# Editing a minibinder against a Flammeovirga HEAT repeat protein

How can a small protein cover exposed hydrophobic side chains while accommodating the charged groups around them? This mostly helical site, on a HEAT repeat domain-containing protein from Flammeovirga, poses that problem for an 81-residue minibinder. Every structure and binding outcome here comes from computation, with nothing measured in the laboratory.

Target sequence: MILDKKDLILDFVTKEITKEEFEEQYPQVLNKEYLDKQFKAALKNKDALTIDYLFKIRVYISNDFFYLICKQLITEDWHRQHENIALMFQFNYKNPDCIDIVVQSMYLQCEHWDEDAHRDPFIRKCAYILGDLKTPYAIAKLKELSLSDDEMIKGYCTYQLKRIGEIT

Starting binder: MSEVERITELLRSELAKLLKKKGKNLHGEIYTIEKNGYEISIQDFFIDDEIKYLVVAEEDGEQVLAVLFDEDLEIYMIFEY

Backbone model:
Amino acid sequence: MILDKKDLILDFVTKEITKEEFEEQYPQVLNKEYLDKQFKAALKNKDALTIDYLFKIRVYISNDFFYLICKQLITEDWHRQHENIALMFQFNYKNPDCIDIVVQSMYLQCEHWDEDAHRDPFIRKCAYILGDLKTPYAIAKLKELSLSDDEMIKGYCTYQLKRIGEIT
Amino acid sequence: MSEVERITELLRSELAKLLKKKGKNLHGEIYTIEKNGYEISIQDFFIDDEIKYLVVAEEDGEQVLAVLFDEDLEIYMIFEY
Repeated sequence: MILDKKDLILDFVTKEITKEEFEEQYPQVLNKEYLDKQFKAALKNKDALTIDYLFKIRVYISNDFFYLICKQLITEDWHRQHENIALMFQFNYKNPDCIDIVVQSMYLQCEHWDEDAHRDPFIRKCAYILGDLKTPYAIAKLKELSLSDDEMIKGYCTYQLKRIGEIT
Repeated sequence: MSEVERITELLRSELAKLLKKKGKNLHGEIYTIEKNGYEISIQDFFIDDEIKYLVVAEEDGEQVLAVLFDEDLEIYMIFEY
């Protein structure tokens, strides 16, 4: 499984071995069904470390398939990839079908966020997703969120409404 | 030179420095650098099986410019705020 190949993946990441050498020693990364099984198992087991290593080898994952995985992960409270996913939604995918899961994920409270203070930048990036999409639905959600009892959500969503010209 | 052009050249320069140190594949890690009053974040994406580099400049917690650079550090896409 992915974590059995952890050291090999790190050798690939750090350029200790070539892409060709990596694929020779770990040919399963070229198989879409294998990678799909690894993601599904990690989701089932809430295996944050496996998610981190799968993100390191995302070059083997098609852009469309990776979007579907990110949509499943952004609402999960046990992994460490939330900011990375938010940036991809804002700048790479720019797809309005993410609006509801982005709004849902702004209310997440991951245990490690309390320790690492990662919530603030994630909420800020989520608000930028909605502001950049700028559809009538995204704007309606920003308006609802700008009235939130959560001060981070309220502040960042109010800022986006001002930035896109919906309020003064 | 416009402010957008000036910031773009700053972002290109900081990206070039990072890639020289880390190589072309950043493996999805986000790197943050402070320079000239901007917080600059850098990460790679794969779009259509080609690597692109997202470089975002923030000032006082607000995005001011984001650029996607290609492998040759030419502008693939630019986002003004």

The binder's strands lie across the target's Leu87, Met88 and Phe91, while a loop approaches the target's Lys56. Each design is compared with the parent sequence, the best so far, and its edits carry forward only where stated.

## G23Y+I30L

The G23Y+I30L design ranks higher than the starting binder. Both edits sit in binder loops. Gly23 only grazes the target's Lys15, whereas Tyr23 rests against its Thr14, and residue 30 trades the target's Asn84 for Leu87. Either added nonpolar contact could help, and their effects cannot be separated. Both enter the parent sequence.

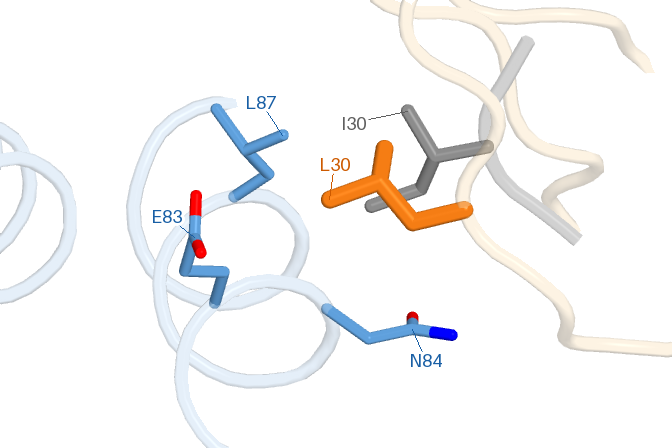
I30L beside the target's Glu83, Asn84 and Leu87, with the old side chain gray, the new one orange and target residues blue. In every panel, a dashed line is a polar contact in that particular model; only those that persist from model to model count as bonds in the text.

## E58N

E58N ranks far lower. In the parent sequence, Glu58 on the third strand forms a salt bridge with the target's Arg124. Neutral asparagine is shorter and cannot replace that charge pair, which may be why the model finds no reliable placement for the binder.

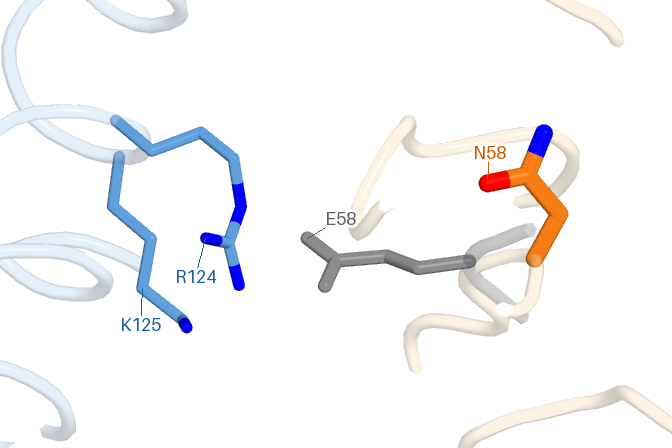
E58N laid onto the earlier design's pose, near the target's Arg124 and Lys125.

## E39K

By the model, E39K is much less likely to bind. Glu39, on the second strand, only brushes the target's Arg124, but lysine brings a positive charge close to it. Repulsion is the probable cost: even a marginal contact sits within its neighbor's electric field.

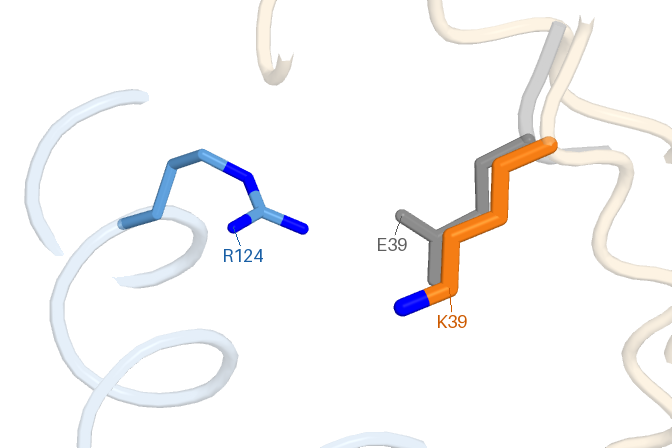
E39K near the target's Arg124.

## E62Y

E62Y ranks about level with the parent sequence. Glutamate and tyrosine at this fourth-strand position both lie against the target's Tyr159, so an aromatic ring seems to add little. Glu62 stays.

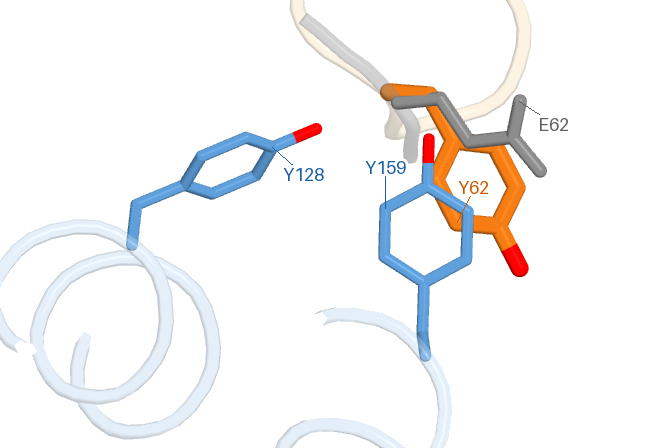
E62Y with the target's Tyr128 and Tyr159.

## Q63R

Q63R is computed to be strongly unfavorable. Gln63, on the fourth strand, hydrogen-bonds to the target's Gln90 and meets its Tyr128 through packing and a backbone hydrogen bond. Arginine keeps these and reaches the target's Phe91, but the binder's Tyr81 loses Phe91 and its Gly61 loses a backbone bond to the target's Arg124. The larger, charged group may unsettle its neighbors.

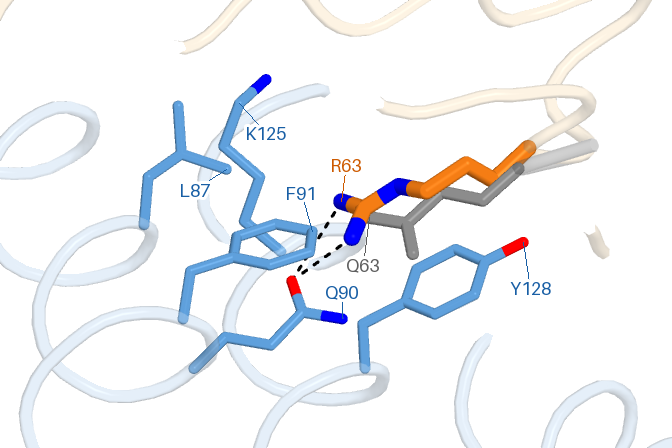
Q63R among the target's Leu87, Gln90, Phe91, Lys125 and Tyr128.

## M77E

M77E leaves the ranking essentially unchanged. Met77, on the fifth strand, scarcely meets the target's Lys94, while glutamate forms a salt bridge with it. The new pair may only repay the cost of shedding water. Met77 stays.

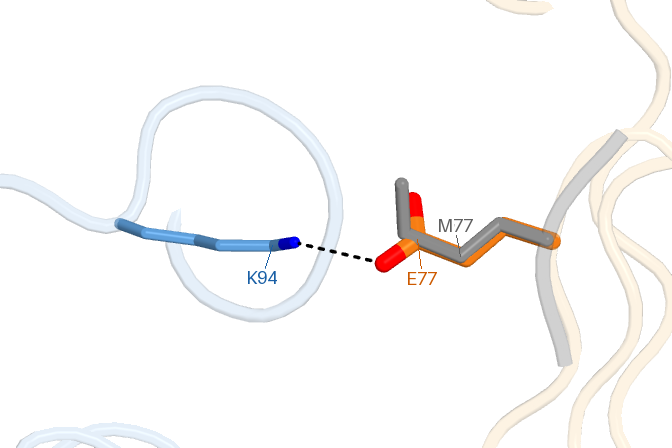
M77E beside the target's Lys94.

## A66L

A66L ranks much worse. Ala66, on the fourth strand, sits against the target's Phe91, and with leucine the complex becomes uncertain. There is probably room for a methyl group here, but not for a larger, branched chain.

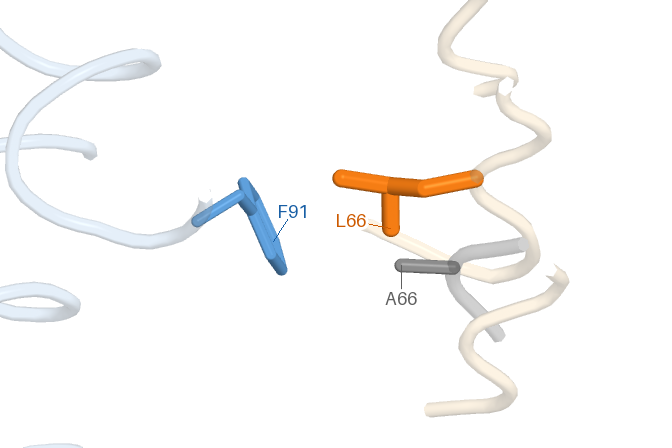
A66L next to the target's Phe91.

## Q63M

With Q63M, the design is less likely to bind, by the model. Methionine retains the Tyr128 contacts and touches the target's Gln90 and Phe91, but gives up the hydrogen bond to Gln90. The binder's Val56 also loses Phe91. Since arginine keeps that bond and fares worse, glutamine's advantage probably combines polarity with fit.

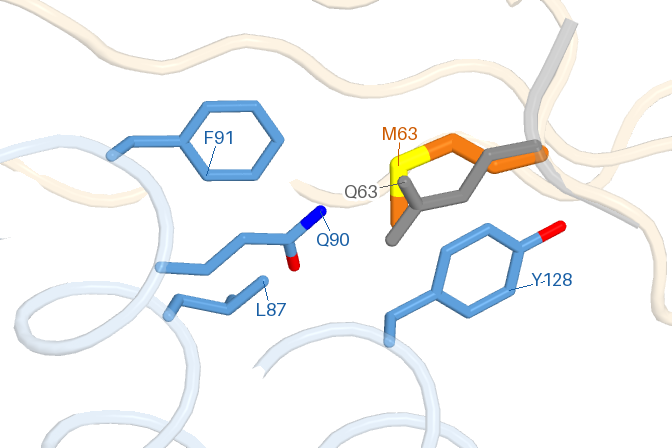
Q63M among the target's Leu87, Gln90, Phe91 and Tyr128.

## E58K

E58K is computed to be highly unfavorable. It replaces the acidic partner of the target's Arg124 with a positive charge, and no dependable binding arrangement emerges. Repulsion may contribute, although asparagine suggests that losing the salt bridge is enough.

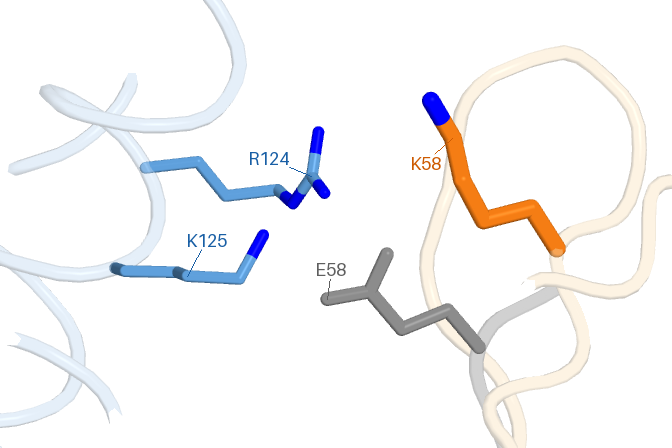
E58K near the target's Arg124 and Lys125.

## V56A

V56A ranks far below the parent sequence. Val56, on the third strand, presses against the target's Phe91, whereas alanine makes no consistent target contact. Removing two methyl groups likely leaves a gap beside the ring.

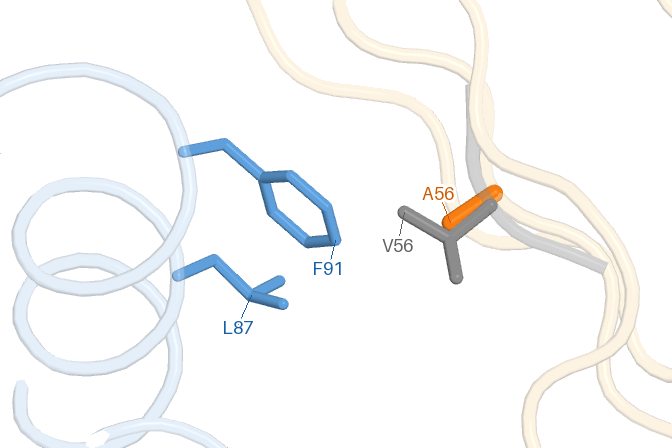
V56A with the target's Leu87 and Phe91.

## L54E

The L54E design is far less likely to bind, by the model. Leu54, also on the third strand, contacts the target's Phe91, and with glutamate the binder's position is unresolved. Burying a carboxylate against this hydrophobic patch would be expected to be costly.

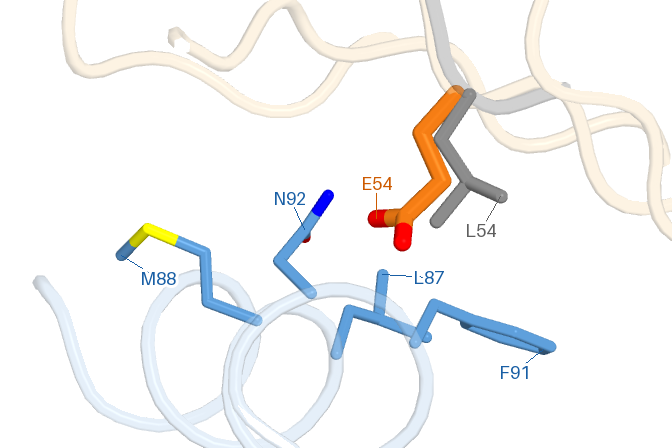
L54E facing the target's Leu87, Met88, Phe91 and Asn92.

## E39K+Y81F

Together, E39K+Y81F rank much lower. Lys39 again approaches the target's Arg124. The binder's loop residue Tyr81 hydrogen-bonds to the target's Gln90 and Asp132 and touches Phe91, Tyr128 and Arg163; phenylalanine, lacking the hydroxyl, keeps only Phe91. Because E39K alone is already very damaging, the cost of Y81F remains unknown.

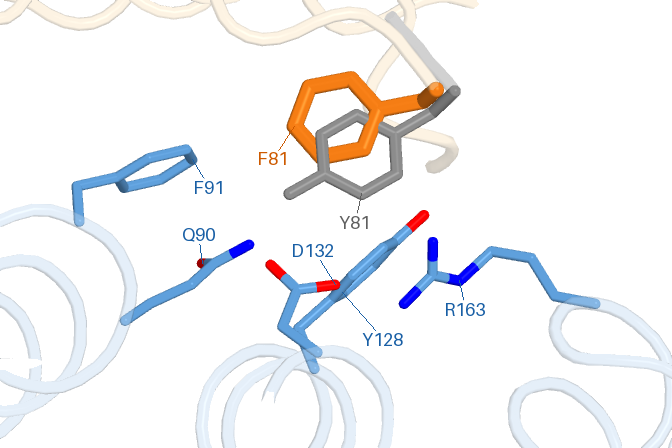
Y81F among the target's Gln90, Phe91, Tyr128, Asp132 and Arg163.

## E62K

E62K ranks better and joins the parent sequence. Lysine lies along the target's Tyr159, as glutamate does, so the contacts do not readily explain the gain. A positive charge near the aromatic ring may help.

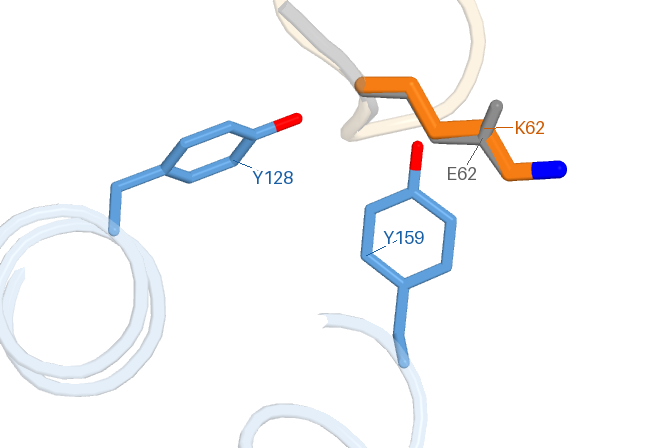
E62K with the target's Tyr128 and Tyr159.

## E58D

For E58D, the ranking is far worse. Aspartate preserves the negative charge, yet the model cannot place the binder with confidence. All three replacements at this position suggest that pairing with the target's Arg124 needs both glutamate's charge and its reach.

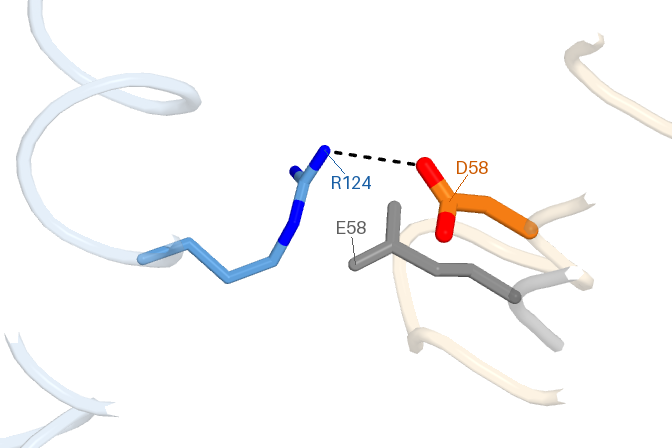
E58D near the target's Arg124.

## N25L+Q63L

N25L+Q63L is computed to be unfavorable. The binder's loop residue Asn25 skims the target's Lys56, while Leu25 finds no lasting partner. Leu63 keeps the target's Tyr128 but loses the hydrogen bond to its Gln90. This echoes Q63M, though either edit could be responsible.

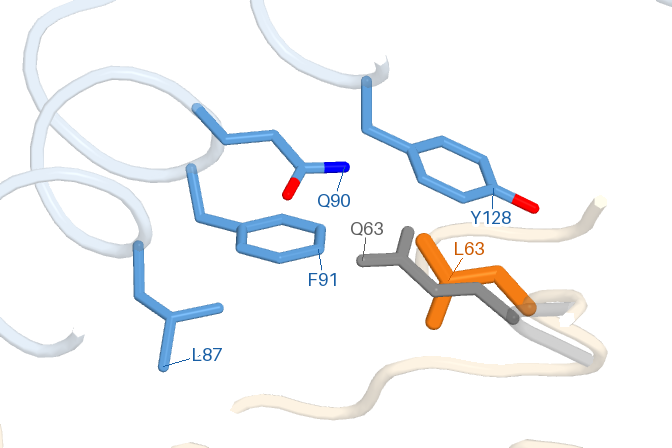
Q63L among the target's Leu87, Gln90, Phe91 and Tyr128.

## K62S

K62S ranks lower than the parent sequence. Serine hydrogen-bonds to the target's Tyr159 but gives up lysine's packing against it. Glutamate, tyrosine and lysine all lie against that ring, so a longer side chain seems useful here.

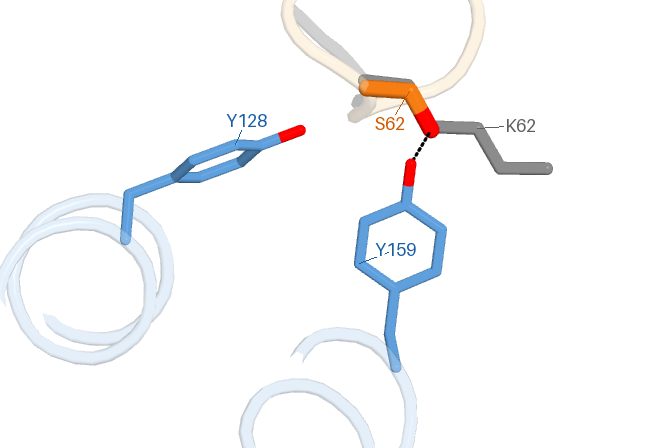
K62S with the target's Tyr128 and Tyr159.

## G28N

By the model, G28N is more likely to bind, and it enters the parent sequence. The binder's loop residue Gly28 offers only a backbone hydrogen bond to the target's Asn84. Asparagine instead touches the target's Asp52, hydrogen-bonds to Lys56 and makes a backbone bond to Gln81. The binder's Glu29 leaves its salt bridge with Lys56 to rest against the target's Arg80. The amide plausibly anchors the loop in this polar area.

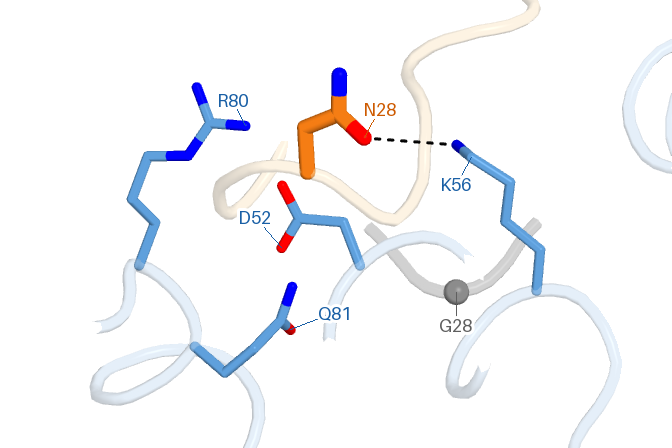
G28N with the old binder laid onto the new pose, near the target's Asp52, Lys56, Arg80 and Gln81.

## E29S

The E29S design ranks worse. Serine abandons the loop's contact with the target's Arg80 and only grazes Asn84. Elsewhere, the binder's Glu39 loses the salt bridge it now makes with the target's Arg124. Glutamate's length and charge may both help seat the loop.

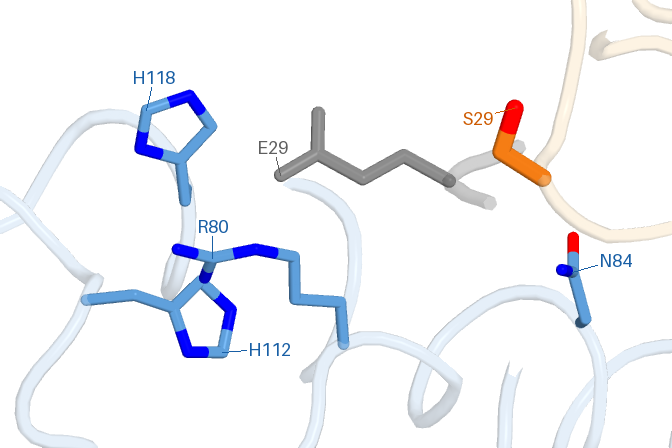
E29S near the target's Arg80, Asn84, His112 and His118.

## The final design

The best design carries G23Y+I30L+E62K+G28N. It ranks far higher than the starting binder, and its interface is predicted with confidence.

Final binder: MSEVERITELLRSELAKLLKKKYKNLHNELYTIEKNGYEISIQDFFIDDEIKYLVVAEEDGKQVLAVLFDEDLEIYMIFEY

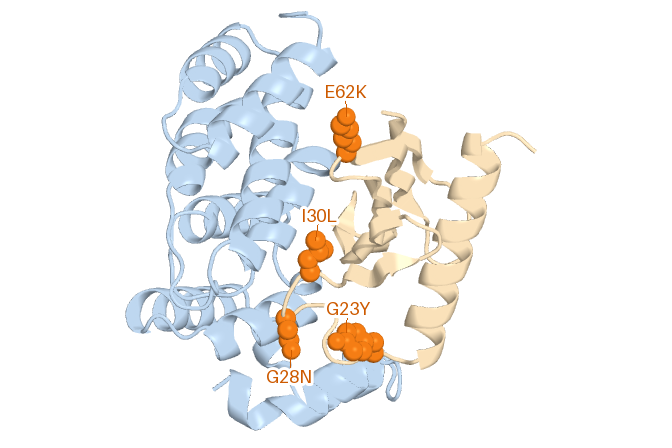
The final complex, with the target pale blue, the binder pale orange and side chains that differ from the start as orange spheres.

## What this target wants from a binder

The predictions favor a closely fitted hydrophobic surface around the target's Phe91: leucine at binder position 54, valine at 56 and small alanine at 66. The binder's Phe45, Phe79 and Tyr81 also cover this ring, though none is tested alone.

Around that center, they favor specific polar partners. Binder position 58 needs glutamate for the target's Arg124, and position 63 does best with glutamine beside the target's Gln90 and Tyr128. Lysine at 62 suits the target's Tyr159. In the binder's loops, Asn28 and Glu29 suit the area around the target's Lys56 and Arg80, while Tyr23 and Leu30 are supported only as a pair.

The predictions discourage positive charge at binder positions 39 and 58, shortening 29, 56, 58 or 62, enlarging 66, putting an acid at 54, and using arginine or a nonpolar chain at 63. An extra salt bridge or hydrogen bond alone does not guarantee a higher rank.